Client: The target is a peptidase M41 domain-containing protein from Amycolatopsis, possibly just one domain of it: MAKYTDEEAATLALAAHEVGHAMVCREYGLKVLGVWIRSDAGQMDHADPDMTNQAQVDGALAVFFGGLEAGAMWAQRNVGMWRGEAMRWSKKCSESDLGHYAKLRRQGSLSQAKHQDMARRVIRGNWGRIDRLAKKLAADGQLSGRHFT

The starting minibinder, our first parent sequence, is: MDEALKKFDELYEELLKKVKDPKARKKMKKIYEFYRPEILKFRADSEELIKKGANEEEAKKEYEEFKKDSYTEFVEEMARHFGFDAEEILKKQ

In silico complex, binder last:
């Protein structure tokens, strides 16, 4: 029944969260500079959007939901949570992302619901790759941006 | 009368009739009540964007896409948690 220990699950979910950000970057043409995790913290860095390219600007805003959506999908697939439960669970480690989104959302041309849906579609459409890369990130501690081209 | 939202509500009622276990029925309701308000919120957000000058045809297209995505995900949740055949349900669209 328990596929992972609590510690393994926390690390894999964190890894999926960061890979989720990076995969949304890939979809919208934002160069991923790298992805890192340590025991209880993760980070994904990307190049700034071209502010004259509205699709990139809205993509960059959607990136803030990439971790939330990937963490929720991870919980759905590995813990058996339904989406509402999974979203509540994933939100706990996504508060910083949502805070940054709120500060920058005026740059966008779309609603918050649409920005989140953009991320949701990327996560659903790429889950196999996200799952594989999350395991690699958890094992290696980092991924170069070449995984997201 | 939003046609896709009507289809969503009718599907929920149809599936609920097939499930007797009160605990399962309550979970089905929780899932339905998660997705339905999100669709309504998206519609309200789209209407607000149009008032601010957004292209109406594009906003309506995005809303229709969001409804389709939400409907599909709802069906997949029903399949995953209650054993319905997602492909059979989605084929009837």

Where do they meet?

Consultant: Binder helices 2 and 3 cover a site that runs from the target's loop residue Trp82 and neighbouring Arg83, past Arg120, Arg121 and Arg124, to Lys114 and the loop around Leu110. All structures and binding outcomes here come from a prediction model, not from measurement.

Client: Does Phe42→Thr in the binder loosen its hold?

Consultant: No, the predicted hold is about the same, and the parent stays. Phe42 rests against target Ala113 and Lys114, while threonine makes no lasting contact. The binder shifts and its Glu38 pairs with target Arg120, which may compensate.

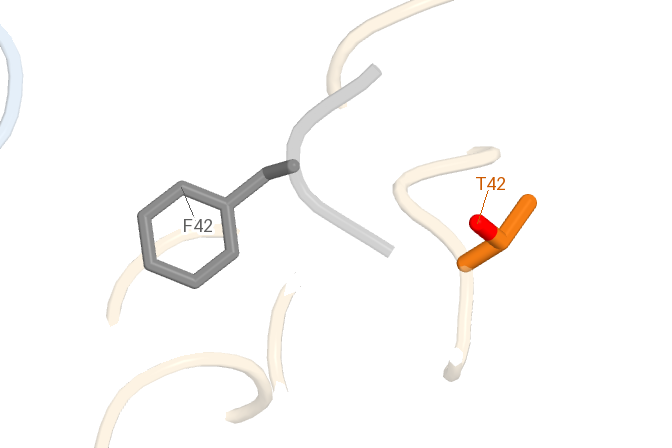
Phe42→Thr, with the old binder overlaid on the new pose, the old side chain gray and the new orange; target residues, blue in these close-ups, are too distant to appear. These views use one predicted model apiece and draw its polar contacts as dashes; the text counts only contacts that most of the models share.

Client: True or false: Glu73→Tyr/His81→Lys binds less well than the parent.

Consultant: True, it is predicted to be far worse. Glu73 forms salt bridges with target Arg83 and Arg120, and His81 touches target Trp82. The mutant has no reliable pose, plausibly because it removes an acid and adds a base opposite a positive surface.

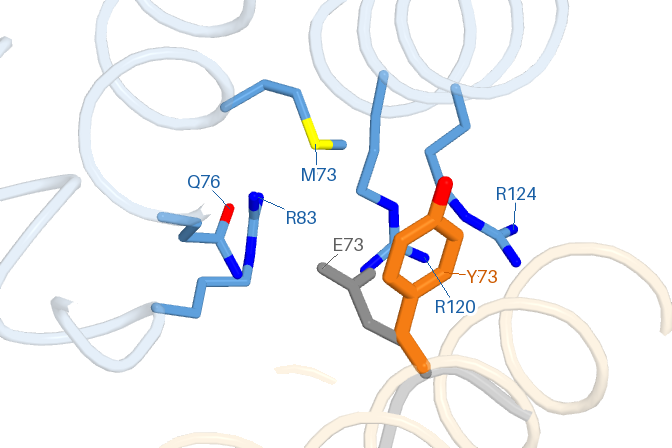
Glu73→Tyr overlaid on the parent's pose, near target Arg83, Arg120 and Arg124.

Client: Does Tyr35→Glu/Ser70→Tyr push affinity up or down?

Consultant: Down, in the model. Tyr35 lies against target Arg83, which glutamate only grazes. Tyr70 leans on target Arg120 but loses serine's hydrogen bond to it. Either change could be responsible.

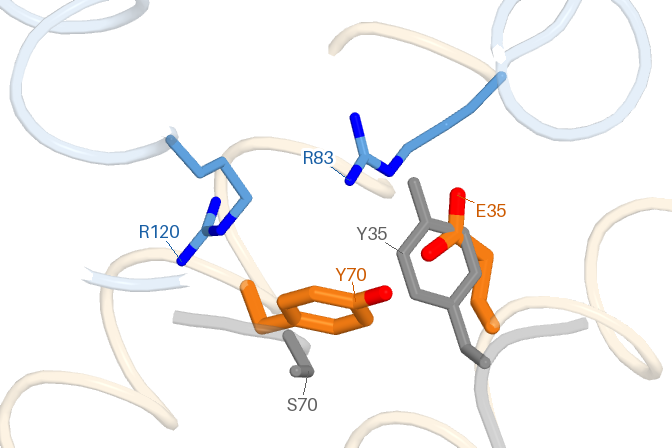
Tyr35→Glu/Ser70→Tyr with target Arg83 and Arg120.

Client: Does Glu65→Asn leave binding intact?

Consultant: Yes, and predicted binding improves, so this becomes the parent. Glu65 has a salt bridge to target Arg121, whereas asparagine has no steady partner. Binder Glu38 gains target Arg120 and binder Phe42 reaches target Asp117, but other contacts disappear, so the gain has no clear explanation.

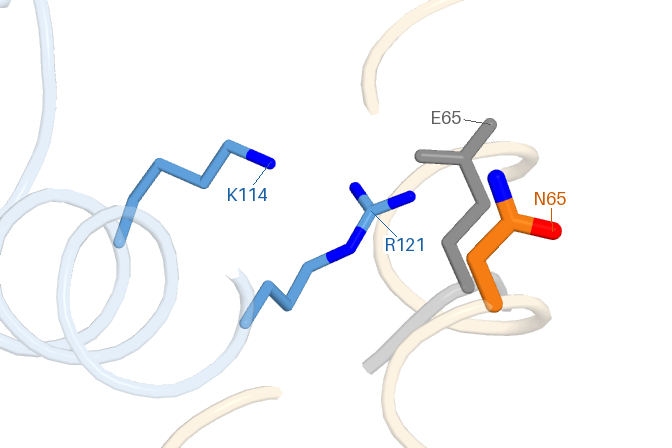
Glu65→Asn with target Lys114 and Arg121.

Client: Does Glu73→Tyr alone weaken the new parent's grip?

Consultant: Yes, the predicted grip is far weaker. Glu73 pairs with target Arg120 and touches Arg124. Tyrosine instead lies by target Gly128, Asp131 and Arg132, hydrogen bonding to Asp131. These contacts apparently cannot replace a negative charge among the arginines.

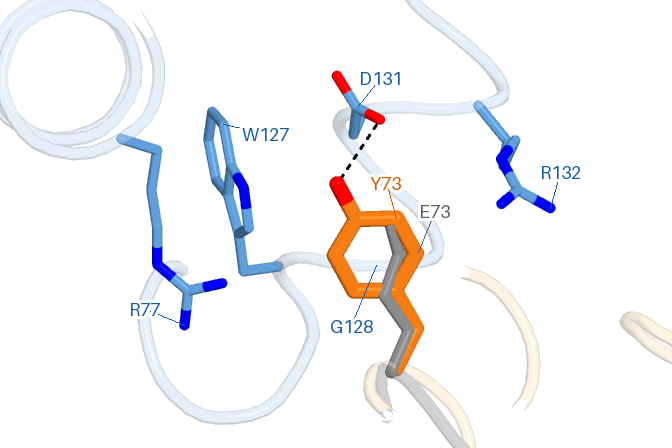
Glu73→Tyr, with the old binder overlaid on the new pose, near target Gly128, Asp131 and Arg132.

Client: True or false: Glu38→Pro/Phe42→Ile/Leu49→Tyr falls short of the parent.

Consultant: True, far short in the prediction, with no dependable pose. In the parent, Glu38 pairs with target Arg120, Phe42 covers target Ala113, Lys114 and Asp117, and Leu49 brushes the target's Leu110 loop. Proline may disrupt helix 2, but its effect isn't isolated.

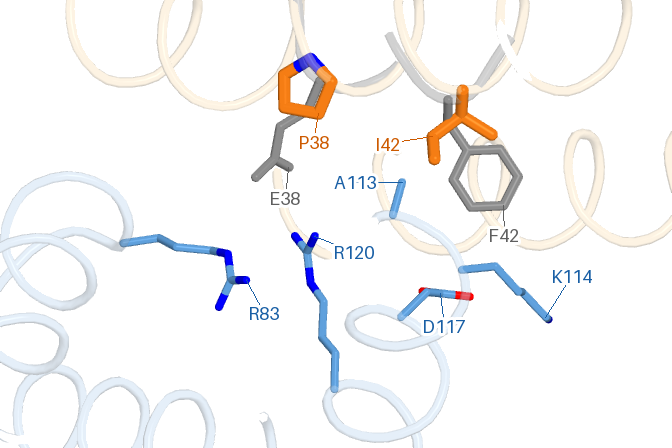
Glu38→Pro and Phe42→Ile overlaid on the parent's pose, near target Ala113, Lys114, Asp117 and Arg120.

Client: Which way does Asp69→Trp move affinity?

Consultant: Neither way, the model suggests, so the parent stays. A salt bridge to target Arg121 gives way to packing against Arg121 and Arg124. Aromatic rings can sit well against arginine, which may make this an even trade.

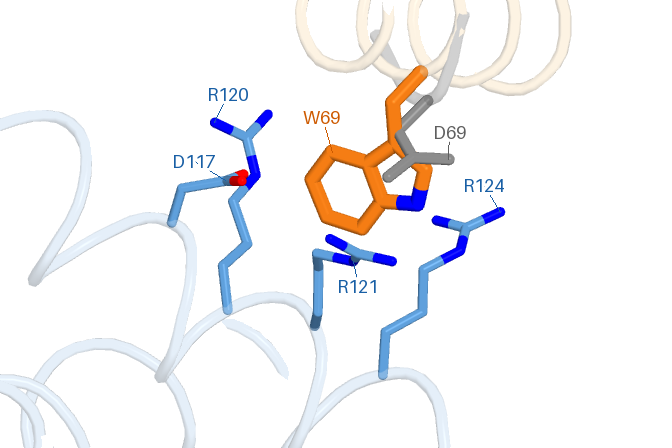
Asp69→Trp with target Asp117, Arg120, Arg121 and Arg124.

Client: Is binding preserved with Phe34→Glu?

Consultant: No, it is predicted to be severely impaired, and no convincing pose emerges. Phe34 sits against target Trp82, Arg83 and Gly84. That patch seems to need a broad ring more than a charge, despite its arginine.

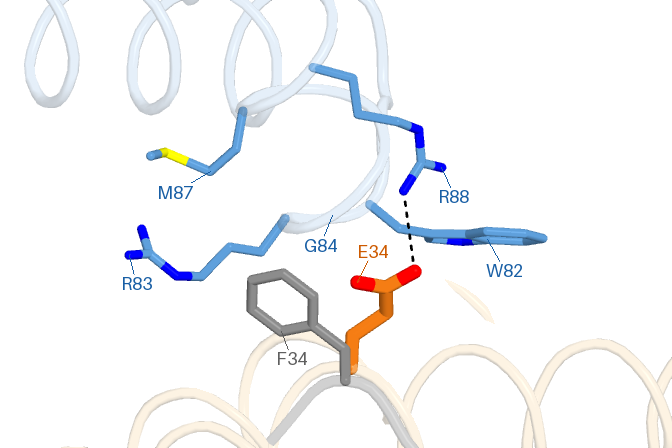
Phe34→Glu with target Trp82, Arg83, Gly84 and Met87.

Client: Does Tyr35→Glu/Glu73→Arg/Glu77→Tyr reduce the hold?

Consultant: Yes, the modelled hold drops sharply and the pose changes. Glu35 trades tyrosine's packing on target Arg83 for a bond to its backbone and contact with Trp82. Arg73 leaves target Arg120 for the Gly80–Trp82 loop, perhaps through charge repulsion. Tyr77 still touches target Trp82 but loses glutamate's hydrogen bonds to target Gln76 and the Arg83 backbone.

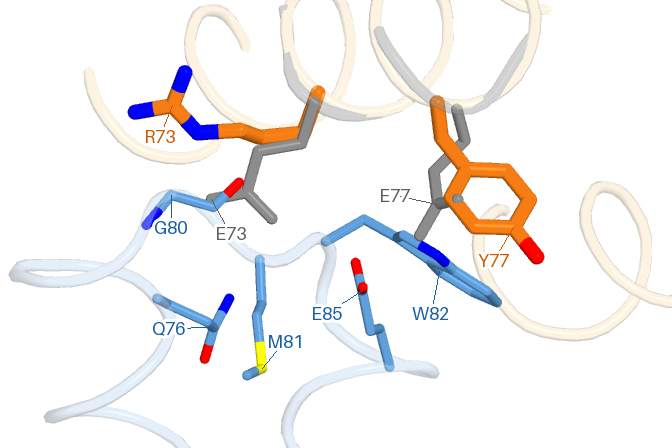
Glu73→Arg and Glu77→Tyr, with the old binder overlaid on the new pose, near target Gly80, Met81, Trp82 and Glu85.

Client: True or false: Ala79→Gly/Arg80→Glu/His81→Tyr binds less well.

Consultant: True, according to the prediction. Glu80 removes a like-charge encounter with target Arg77, and Tyr81 keeps the contact with target Trp82 while bonding to the Gly80 and Met81 backbone. Both look helpful, but binder Glu38 loses target Arg120. Position 79 has no steady contact either way, though glycine may destabilize the helix.

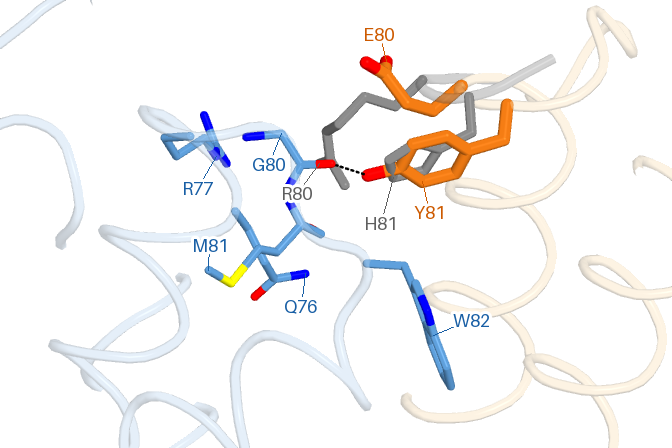
Arg80→Glu and His81→Tyr with target Arg77, Gly80, Met81 and Trp82.

Client: What is your view of Phe42→Ile/Glu77→Phe: affinity up or down?

Consultant: Far down, as computed, with no trustworthy pose. Isoleucine removes the ring beside target Ala113 and Lys114, and Phe77 cannot make glutamate's hydrogen bonds to target Gln76 and Arg83. Since threonine was tolerated at 42 in the earlier parent, I suspect position 77 more.

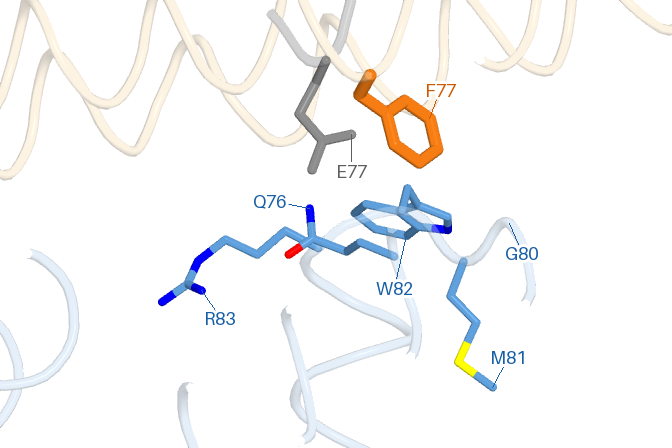
Glu77→Phe with target Gln76, Trp82 and Arg83.

Client: Does Phe42→Val/Asp69→Asn leave binding intact?

Consultant: No, predicted binding suffers. Valine loses the packing against target Ala113, Lys114 and Asp117, and asparagine merely skims target Arg121, without aspartate's salt bridge. Each position has tolerated a different substitution, so losing both contacts together may be the problem.

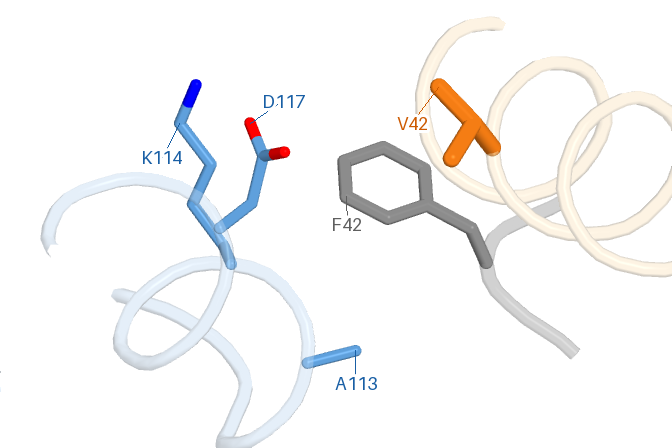
Phe42→Val with target Ala113, Lys114 and Asp117.

Client: Does Ile31→Tyr/Asp69→Trp loosen the hold?

Consultant: Yes, greatly in the model, which finds no reliable pose. Trp69 alone was neutral despite giving up the bridge to target Arg121, so suspicion falls on Tyr31. Ile31 nestles against target Trp82, where tyrosine may be too bulky.

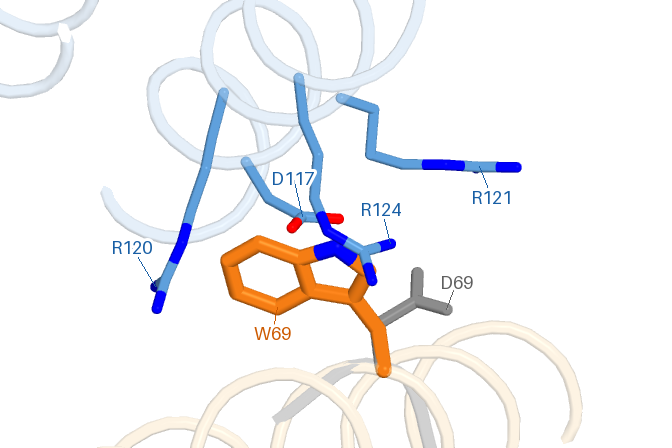
Asp69→Trp overlaid on the parent's pose, near target Arg120, Arg121 and Arg124.

Client: True or false: Phe34→Tyr/Glu77→Asp binds less well than the parent.

Consultant: False; it is predicted to bind better and becomes the parent. Tyr34 preserves the ring against target Trp82, Arg83 and Gly84. The shorter Asp77 lets go of target Gln76 but keeps Trp82 and the bond to the Arg83 backbone. Binder Phe66 and Ser70 now engage target Arg120 as binder Glu38 releases it. The fit may be closer, though neither mutation can take sole credit.

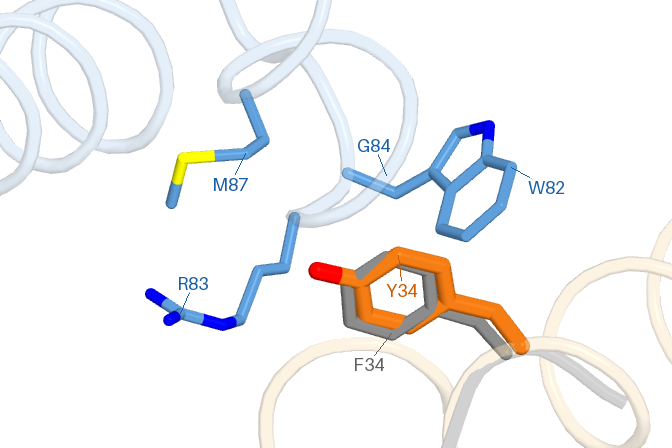
Phe34→Tyr with target Trp82, Arg83, Gly84 and Met87.

Client: Does Lys30→Phe/Leu49→Asp/Asn65→Glu raise or lower affinity?

Consultant: It lowers predicted affinity, although Asp49 and Glu65 form salt bridges with target Lys114 and Arg121. Asp49 gives up leucine's packing on target Leu110, and Phe30 hardly reaches target Trp82, which lysine lay against. Glu65 also undoes an earlier gain, so it may contribute.

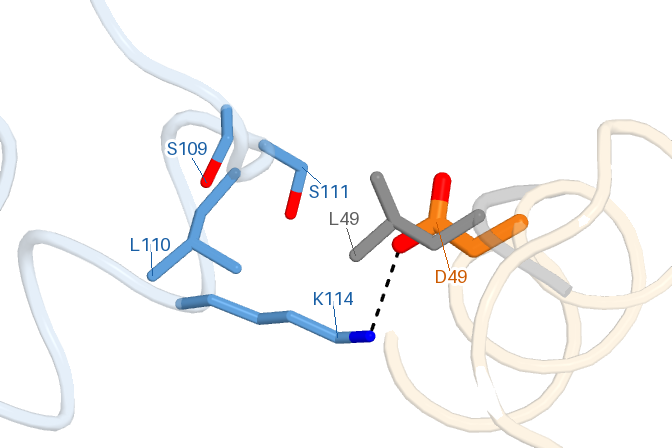
Leu49→Asp with target Leu110, Ser111 and Lys114.

Client: Does binding survive Asp45→Ala/Glu62→Asp/His81→Gln?

Consultant: Yes, and the model favors it, so it is the new parent. Ala45 has less contact with target Ser111 than aspartate did. Asp62 keeps the salt bridge to target Lys114 and adds packing against it. Gln81, like histidine, touches target Trp82 and bonds to the Gly80 backbone. The snugger Lys114 contact may help, but these modest changes don't settle the cause.

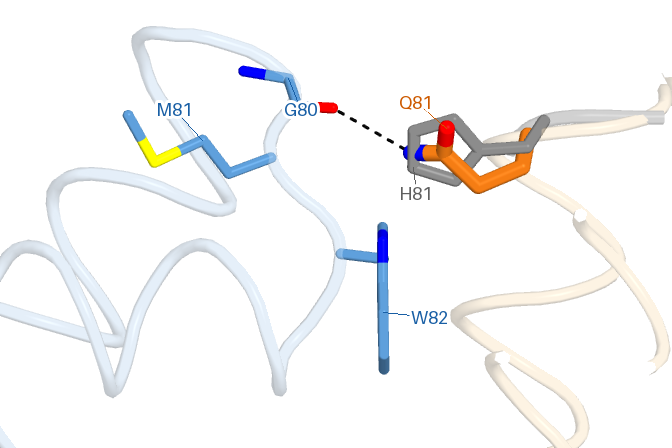
His81→Gln with target Gly80, Met81 and Trp82.

Client: Does Glu3→Pro/Leu49→Glu/Lys92→Arg reduce the hold?

Consultant: No, the expected hold is about equal, and the parent stays. Positions 3 and 92 have no steady target contact before or after. Glu49 keeps leucine's contact with target Leu110, adding hydrogen bonds to Ser111 and a salt bridge to Lys114. Binder Asp69 loses its bridge to target Arg121, perhaps offsetting that.

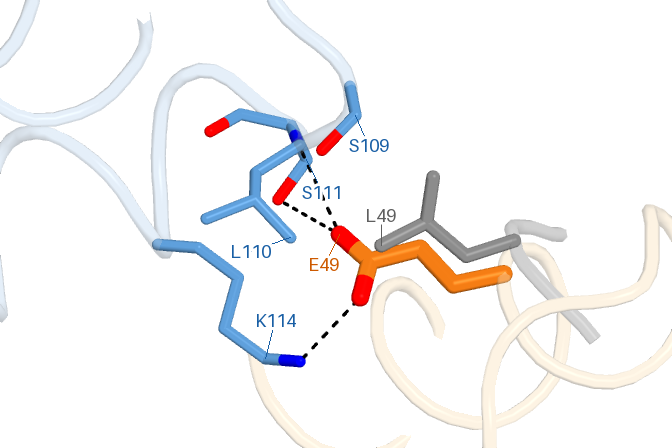
Leu49→Glu with target Leu110, Ser111 and Lys114.

Client: True or false: Phe42→Asn/Leu49→Arg/Asn65→Glu binds less well.

Consultant: True, by prediction. Asn42 loses target Ala113 and Lys114, and Arg49 retains only a trace of leucine's contact with the target's Leu110 loop. Glu65 restores the bridge to target Arg121, which apparently cannot make up for the lost packing.

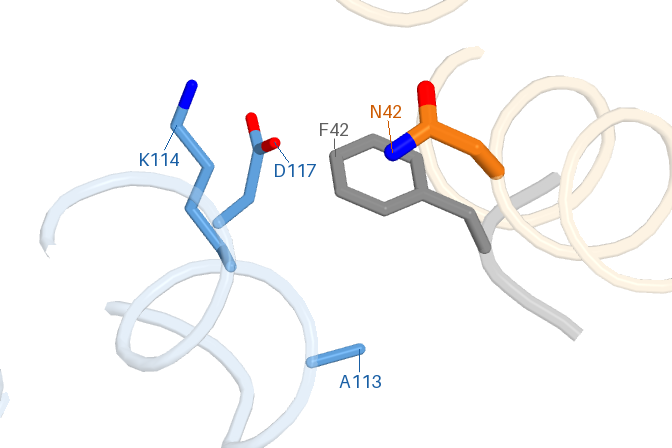
Phe42→Asn with target Ala113, Lys114 and Asp117.

Client: Which design comes out best overall?

Consultant: The one carrying Phe34→Tyr/Asp45→Ala/Glu62→Asp/Glu65→Asn/Glu77→Asp/His81→Gln. It is predicted to bind far better than the start, with a confidently modelled interface.

Its sequence is: MDEALKKFDELYEELLKKVKDPKARKKMKKIYEYYRPEILKFRAASEELIKKGANEEEAKKDYENFKKDSYTEFVEDMARQFGFDAEEILKKQ

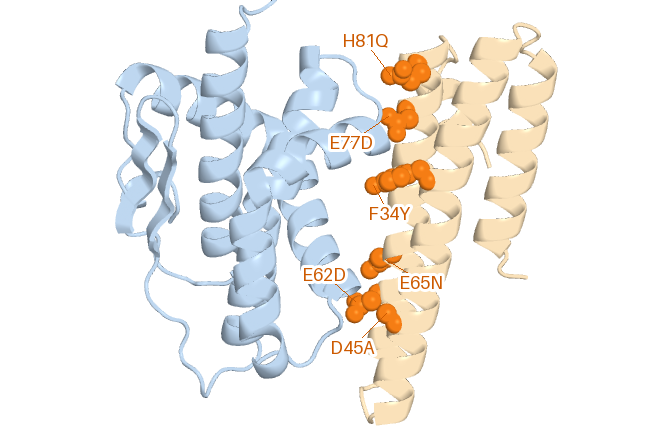
The final complex, with the target pale blue, the binder pale orange and side chains that differ from the start as orange spheres.

Client: What does this target want from a binder?

Consultant: The predictions favor close packing around target Trp82 and Arg83, with an aromatic ring at binder position 34 and, less certainly, Ile31 and Tyr35. They favor Glu73 among the target's arginines, an acid at 77 bonding to the Arg83 backbone, and Asp62 by target Lys114. Gln81 fits beside the target's Gly80 loop.

Other binder positions are more forgiving. Phe42 supplies packing but tolerates threonine, position 49 accepts leucine or glutamate, and 69 accepts aspartate or tryptophan.

The clearest things to avoid are glutamate at 34 and tyrosine at 73. Combined mutants also caution against arginine at 73, rings at 31 or 77, and shedding several contacts at once. An extra salt bridge is no guarantee: at 65, the predictions prefer asparagine to a glutamate that makes one.